The surface that this nanobody covered on its target, a DUF4325 domain-containing protein from Bacteroidales, ran from a largely hydrophobic patch on the helices, across a neighbouring strand, to the amino terminus.

The target sequence: MKSLSLQPYSPIISDKTIGERIYNEILGLDPKENMVEIDMAGIISMTTYCAKQIFGKLYKELGPNLFEKNIIFKKVSTDVLLIIKMGIKNAVLQQV

The starting nanobody: QGQLVESGGGLVQPGGSLRLSCADAGSSIGVIYMGWYRQAPGKERELVARITSGGIIDYADFVKGRFTISRDNAKSTLYLQMNSLKPEDTAMYYCAKSVPGLGILPVIYWGQGTRVTVSA

Every structure and binding effect described here was computed, and none was measured. Residues are numbered sequentially along each chain, not by an antibody scheme.

In the starting model, the binder's third variable loop, CDR3, made most of the contacts. Its Leu102, Ile104 and Leu105 lay against the target's helices, while the stretch from Pro106 to Ile108 ran beside a strand, forming backbone hydrogen bonds with target Phe73. The nanobody's framework met target Met1, Lys2, Glu37 and Lys74. Each round made one mutation in the working design, meaning the best so far, and was judged against it.

## Round 1: L102Y

We begin in CDR3, where L102Y replaced leucine with tyrosine and was predicted to be damaging. The binder's Leu102 had rested against Leu81 and Leu82 on a target helix. With tyrosine, the nanobody could not be placed reliably, so there were no new contacts to inspect. A broad ring with a polar tip may have suited that aliphatic patch less well. Leucine stayed.

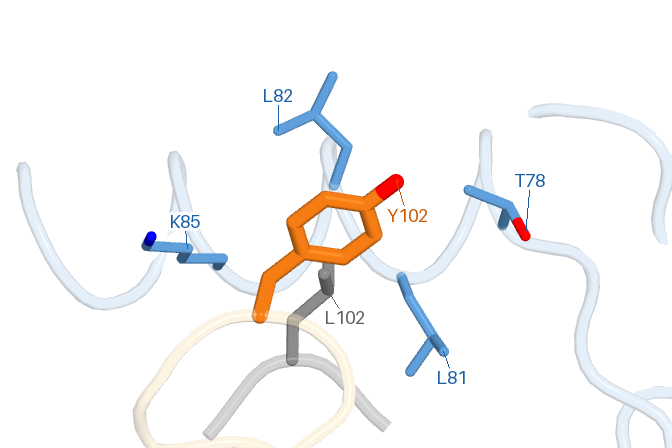
L102Y beside target Leu81, Leu82 and Lys85, with the old side chain in gray, the new one in orange and target residues in blue. Throughout, dashed lines are the polar contacts of just the one model drawn; the text follows the consensus of the predictions, so the two can differ.

## Round 2: Y33D

Over in CDR1, Y33D exchanged tyrosine for aspartate. The variant was inferior by the score and was set aside. Binder Tyr33 had only grazed target Met35 and Ile72, yet without it the model lost any convincing binding arrangement. Such faint contacts hardly explain the result, although a charge beside those nonpolar side chains may have been costly.

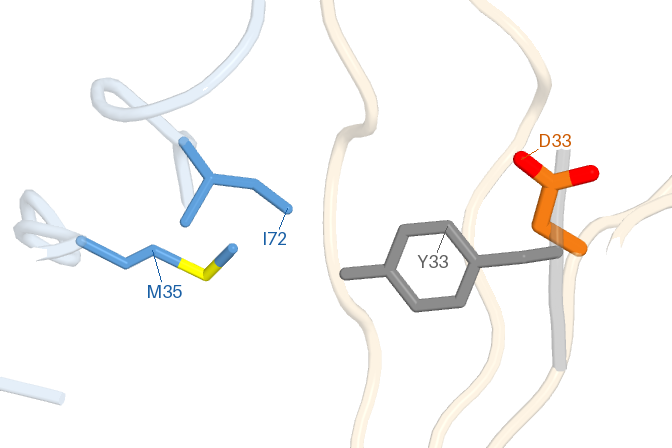
Y33D overlaid on the earlier pose, near target Met35 and Ile72.

## Round 3: I104H

Back in CDR3, I104H put histidine in place of isoleucine, and the variant was expected to be a weaker binder. The isoleucine had nestled against target Tyr59, Glu68 and Ile88, whereas the histidine variant had no dependable placement. Presumably a flat, polar ring was a poor substitute for a branched hydrocarbon there. The starting sequence remained the working design.

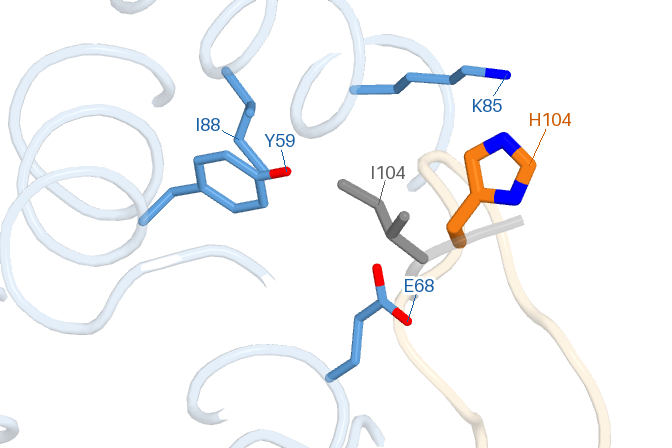
I104H superimposed on the earlier pose, with target Tyr59, Glu68, Lys85 and Ile88.

## Round 4: P100R

P100R, from proline to arginine in CDR3, was predicted to be advantageous. The proline had made no lasting contact with the target, but the long, positively charged arginine reached target Glu68 and formed a salt bridge.

Other contacts shifted with it. Binder Ile32 met target Glu68, binder Tyr37 met target Met35, and binder Arg50 hydrogen-bonded to the backbone of target Lys69, while binder Trp110 left target Lys74. The new charge pair was the most direct explanation for the gain, and Arg100 entered the working design.

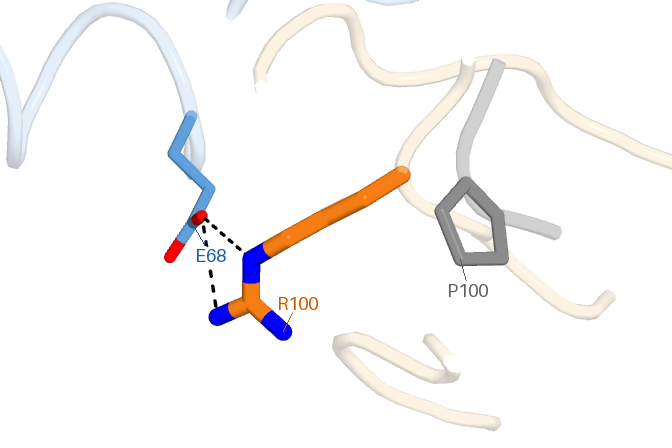
P100R shown with target Glu68.

## Round 5: S98L

Near the base of CDR3, S98L turned serine into leucine. The result was superior by the score and was carried forward. Serine had only brushed target Ile72, while leucine settled against it, probably shielding more of its hydrophobic surface from water.

Elsewhere, binder Tyr37 moved from target Met35 to Met1, and binder Ile108 and Trp110 picked up target Glu37 and Lys74, respectively. Packing was lost between binder Ile32 and target Glu68, and between binder Arg45 and target Met1.

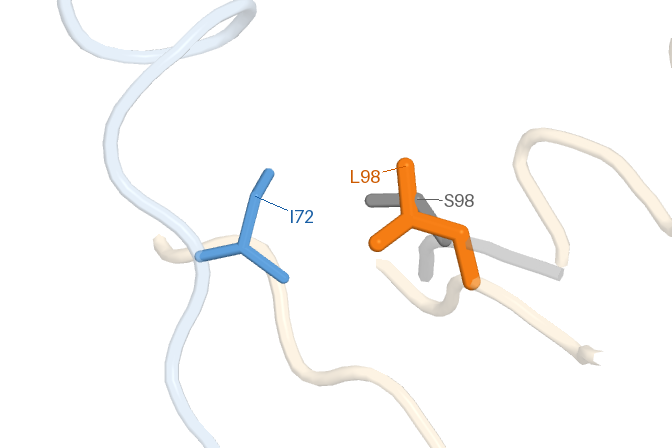
S98L shown with target Ile72.

## Round 6: I108L

Toward the other end of CDR3, I108L swapped isoleucine for its isomer leucine and was predicted to be damaging. Both residues hydrogen-bonded through the backbone to target Phe73 and touched Ile72. Leucine, however, gave up target Glu37 and Lys74 for Met1, which in turn lost its contact with binder Tyr37. The position of the side chain's branch seemed to matter, and isoleucine was retained.

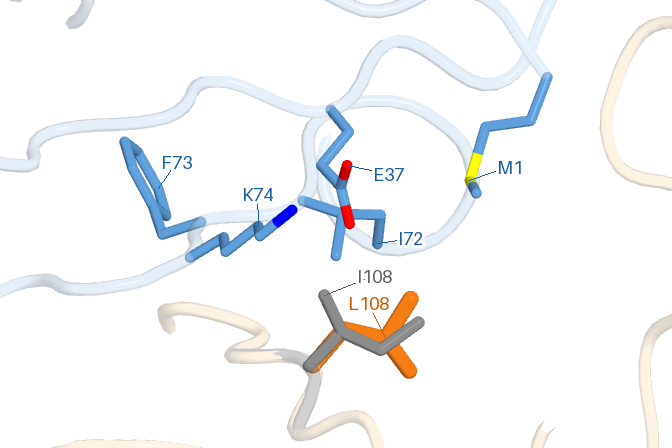
I108L among target Met1, Glu37, Ile72, Phe73 and Lys74.

## Round 7: L102G

L102G removed a CDR3 side chain altogether, giving what was expected to be a much weaker binder. In the working design, Leu102 lay across target Leu81, Leu82 and Lys85, and its backbone hydrogen-bonded to that lysine. The glycine variant yielded no trustworthy complex and was dropped. It probably sacrificed hydrophobic packing, and it may also have loosened the loop.

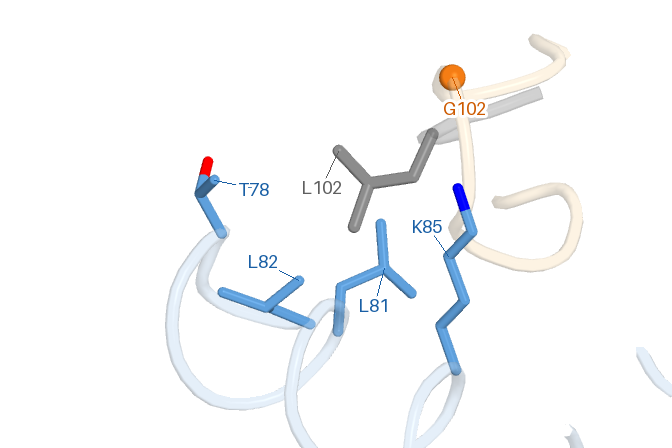
L102G laid onto the earlier pose, beside target Thr78, Leu81, Leu82 and Lys85.

## Round 8: I108D

I108D brought aspartate into CDR3, and this variant was far inferior by the score. Isoleucine had fitted against target Glu37, Ile72 and Lys74 while pairing with the backbone of Phe73. With aspartate, the binder's position became uncertain. A likely reason was that it took away nonpolar surface while setting a negative charge near target Glu37. The mutation was not kept.

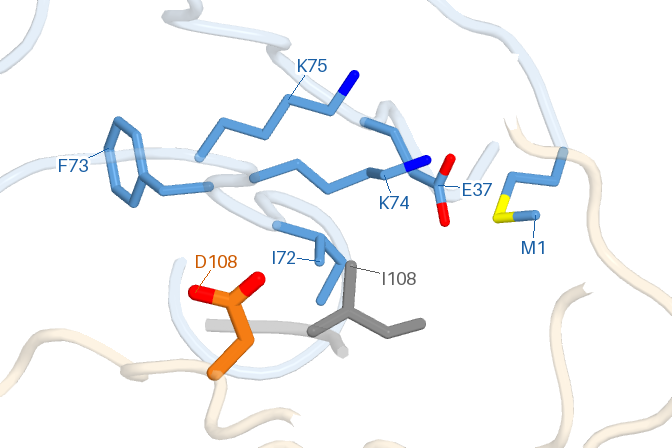
I108D with nearby target residues, including Glu37, Ile72, Phe73 and Lys74.

## Round 9: P106F

Replacing the remaining CDR3 proline with phenylalanine, P106F, was predicted to be severely damaging. Binder Pro106 had sat against target Glu68 and Ile72, with its backbone hydrogen-bonded to Phe73. No credible arrangement emerged for the variant. Where two backbones ran so close together, there may have been no room for a large aromatic ring. The working design stood.

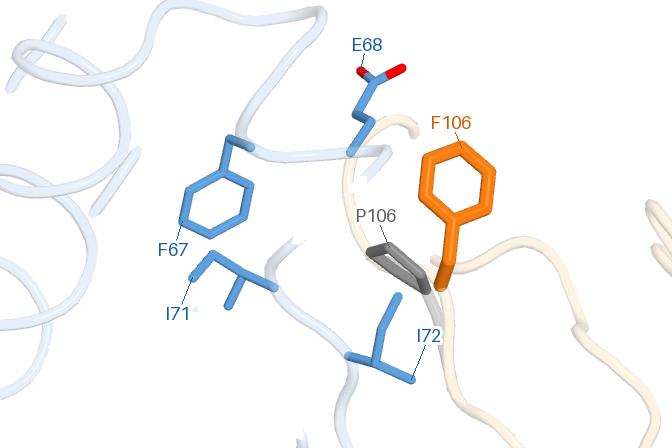
P106F overlaid on the earlier pose, with target Phe67, Glu68, Ile71 and Ile72.

## Round 10: V107M

One residue along, V107M substituted methionine for valine and was far inferior by the score. Valine had touched target Phe73, Val76 and Leu81, where strand and helix came together. Methionine kept Val76 and Leu81 but lost Phe73. The salt bridge from binder Arg100 to target Glu68, which came and went between models, appeared here without rescuing the variant. A short, branched side chain apparently fitted better than a long, flexible one, and valine stayed.

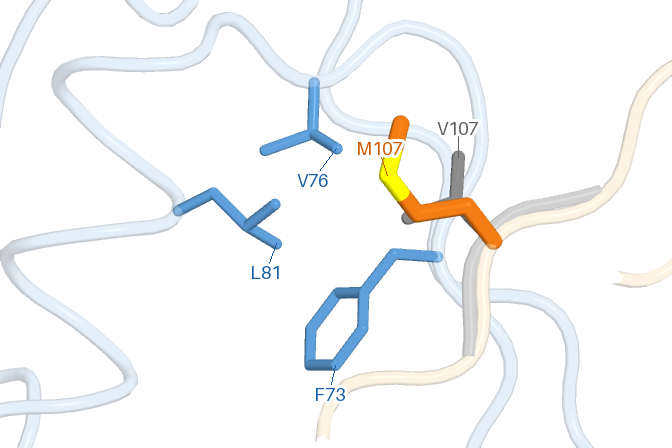
V107M against target Phe73, Val76 and Leu81.

## Round 11: L102I

L102I tried isoleucine in CDR3 and was predicted to be tolerated, with essentially no change. Where leucine had met target Leu81, Leu82 and Lys85, isoleucine met Thr78 and Leu82, and binder Ile104 also lost touch with target Lys85. Taken with tyrosine and glycine, this suggested that the site favored a medium-sized aliphatic group without demanding one exact set of contacts. The working design kept leucine.

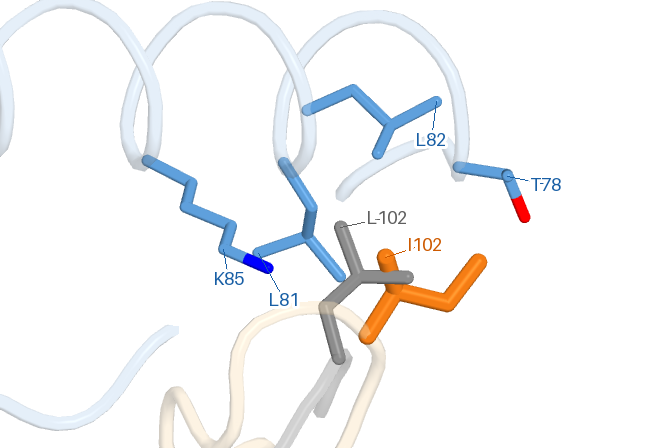
L102I beside target Thr78, Leu81, Leu82 and Lys85.

## Round 12: P106N

With P106N, asparagine took the place of proline in CDR3, and the variant was expected to be a much stronger binder. The backbone hydrogen bond to target Phe73 survived, while proline's packing against target Glu68 and Ile72 gave way to a hydrogen bond with the Glu68 backbone.

Binder Arg100 again formed its salt bridge with target Glu68, and binder Ile104 moved from target Lys85 to Tyr59 and Phe67. Binder Leu102 lost its backbone hydrogen bond to target Lys85. Unlike proline, asparagine can donate hydrogen bonds, and it plausibly helped seat the whole loop. Asn106 joined Leu98 and Arg100 in the working design.

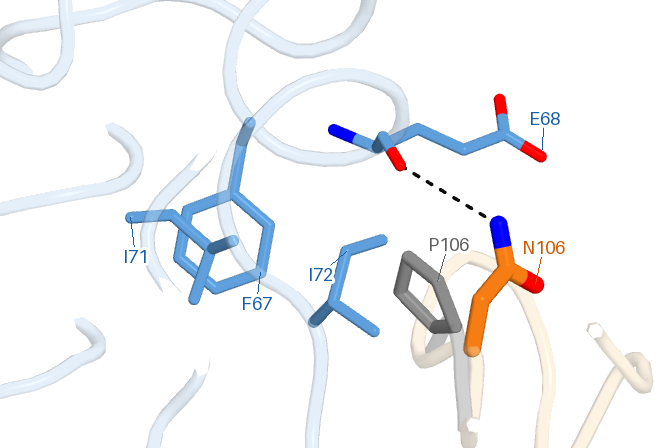
P106N with target Phe67, Glu68, Ile71 and Ile72.

## Round 13: G101I

G101I changed a CDR3 glycine to isoleucine. It was predicted to be highly damaging and was discarded. Binder Gly101 had scarcely reached target Leu81, and the variant had no well-defined position on the target, so contacts told us little. Glycine permits backbone angles that isoleucine strongly disfavors, and the loop may have needed that freedom, or simply the space.

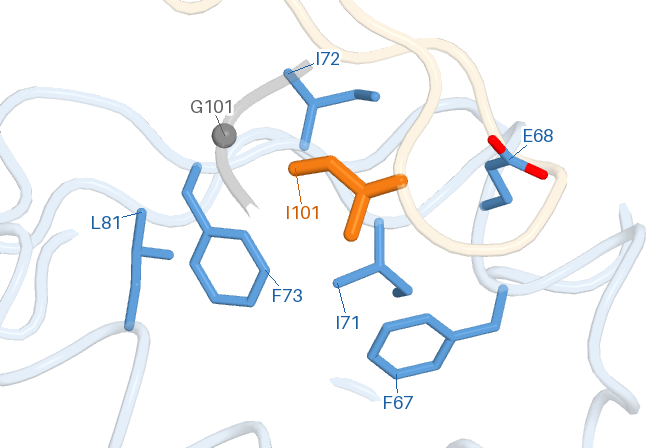
G101I superimposed on the earlier pose, with target residues including Phe67, Glu68, Phe73 and Leu81.

## Round 14: L105V

Shortening a CDR3 leucine to valine, L105V, gave a design that was inferior by the score. Leucine had reached among target Phe67, Phe73, Leu81, Ile84 and Lys85, but valine retained only Phe73 and Leu81. Nearby, binder Leu102 lost target Lys85, and binder Ile104 traded target Phe67 for Ile88. Valine seemed too short to fill this hydrophobic pocket, and Leu105 was kept.

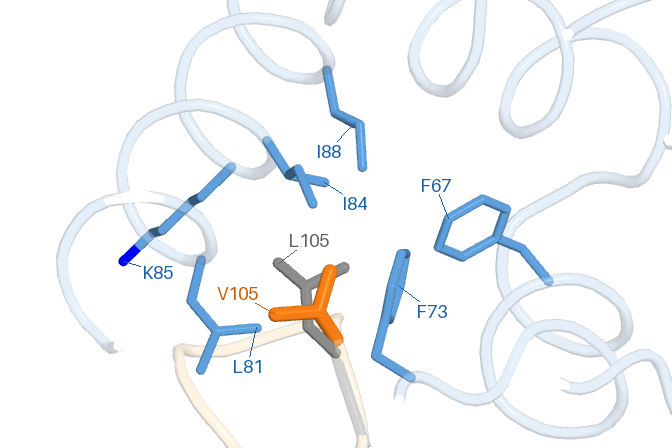
L105V among target Phe67, Phe73, Leu81, Ile84, Lys85 and Ile88.

## Round 15: N106A

N106A trimmed the CDR3 asparagine to alanine, and the result was expected to be a weaker binder. Alanine still paired with the backbone of target Phe73, but its methyl group could not hydrogen-bond to the backbone of Glu68. The salt bridge from binder Arg100 to that glutamate disappeared too. This pointed to a role for the asparagine side chain itself, which remained in the working design.

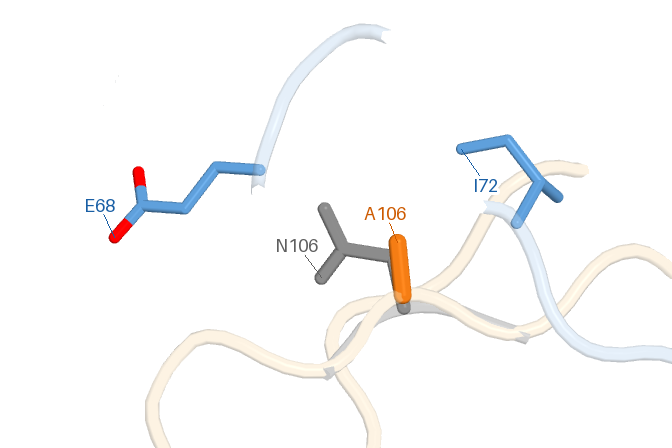
N106A next to target Glu68 and Ile72.

## Round 16: N106S

At the same position, N106S introduced serine and was predicted to be damaging. Serine reproduced asparagine's hydrogen bonds to the backbones of target Glu68 and Phe73, yet binder Arg100 again lost its salt bridge. A hydrogen bond alone was therefore apparently not enough. The reach and geometry of the amide may have held the loop where Arg100 could also engage. Asparagine stayed.

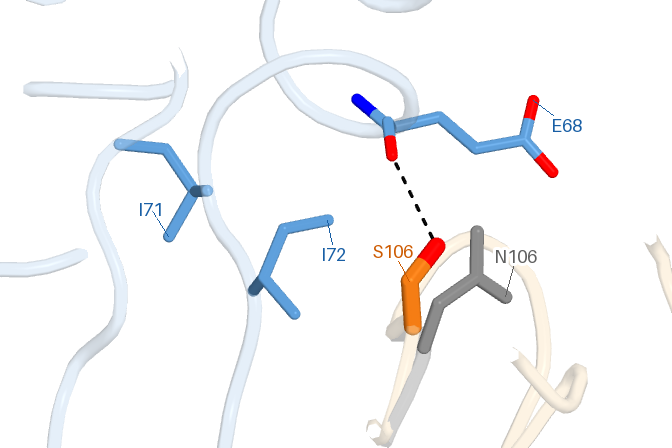
N106S next to target Glu68, Ile71 and Ile72.

## Round 17: I108N

I108N placed asparagine near the end of CDR3. It was inferior by the score and was not adopted. Like isoleucine, it touched target Ile72 and paired with Phe73, and it replaced the packing against Glu37 with a hydrogen bond. Binder Trp110 also gained packing against that glutamate.

However, binder Tyr37 and Glu44 no longer leaned on target Met1 and Lys2, respectively, and binder Arg45 lost its backbone hydrogen bond to Met1. The new polar contact apparently did not repay the loss of hydrophobic bulk and framework contacts.

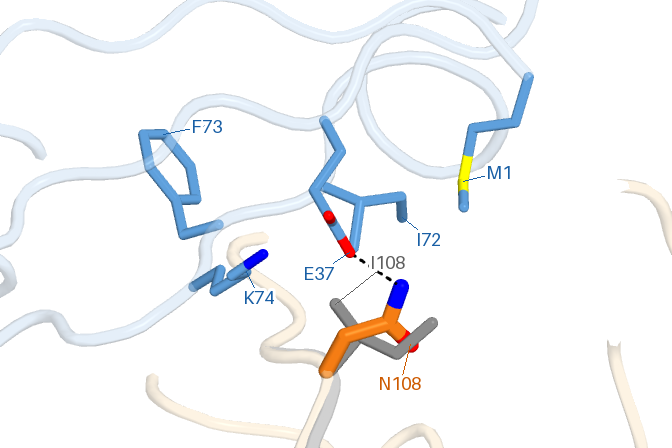
I108N among target Met1, Glu37, Ile72, Phe73 and Lys74.

## Round 18: R100K

R100K exchanged the CDR3 arginine for lysine and came out about level by the score. Lysine formed a salt bridge with target Glu68, just as arginine had. What seemed to count was a positive charge on a long side chain, which either residue could supply. The working design retained arginine.

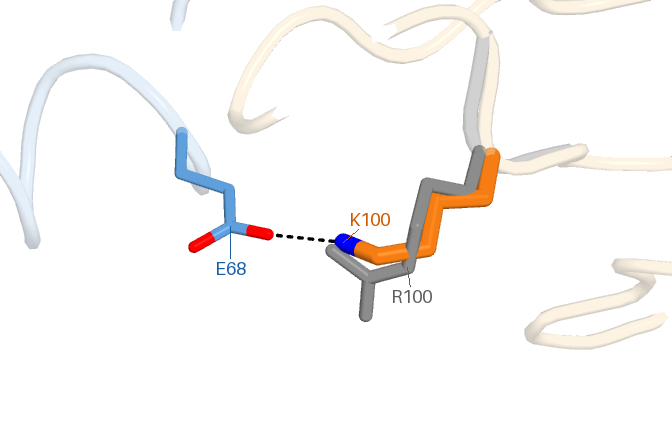
R100K shown with target Glu68.

## Round 19: L105Y

L105Y, from leucine to tyrosine in CDR3, was expected to make a far weaker binder. Leucine had occupied the pocket lined by target Phe67, Phe73, Leu81, Ile84 and Lys85, whereas the tyrosine variant could not be positioned with any certainty. Its ring was probably too bulky, or its hydroxyl too costly to bury. The mutation was left out.

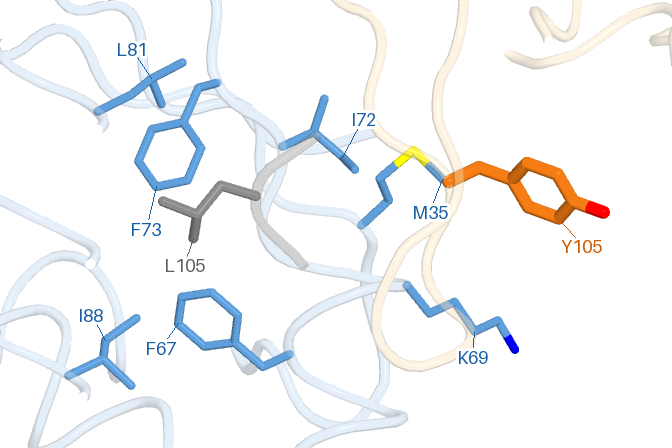
L105Y laid onto the earlier pose, with target residues including Phe67, Phe73, Leu81 and Ile88.

## The design and its target

The best design overall carried S98L/P100R/P106N. It was far superior to the start by the score, and its interface was modelled with confidence.

Its sequence: QGQLVESGGGLVQPGGSLRLSCADAGSSIGVIYMGWYRQAPGKERELVARITSGGIIDYADFVKGRFTISRDNAKSTLYLQMNSLKPEDTAMYYCAKLVRGLGILNVIYWGQGTRVTVSA

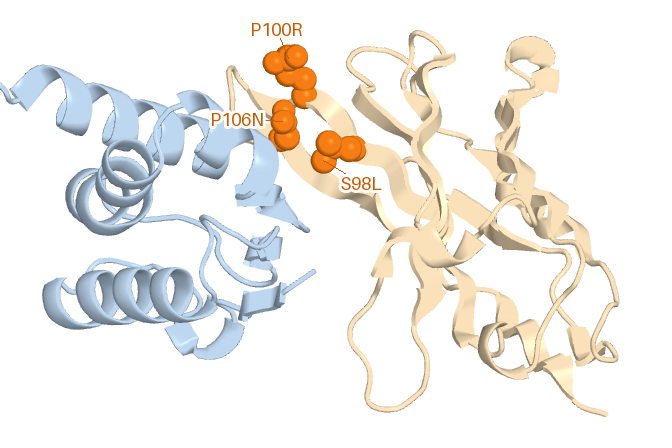
The whole final complex, with the target in pale blue, the binder in pale orange and the S98L/P100R/P106N side chains as orange spheres.

So what did this target want from a binder? The predictions favored a CDR3 whose backbone paired with target Phe73 and whose aliphatic side chains closely matched the surface around it. On the binder, that meant Leu105 in the pocket, compact Val107 beside it, Ile104 against the helices, Ile108 over the strands, and leucine or isoleucine at position 102. Framework residues Tyr37, Glu44, Arg45 and Trp110 completed the modelled interface around the target's amino terminus, though none was varied.

Around that core, the predictions favored leucine at binder position 98 to cover target Ile72, arginine or lysine at 100 to pair with target Glu68, and asparagine at 106 to hydrogen-bond to that glutamate's backbone. They also favored keeping binder Tyr33 and Gly101, each tested against just one alternative. They argued against aromatic rings at binder positions 102, 104, 105 and 106, against shrinking the leucines at 102 and 105, and against polar or acidic groups at 108. Even hydrophobic replacements at 107 and 108 were predicted to be damaging, so shape appeared to matter along with chemistry.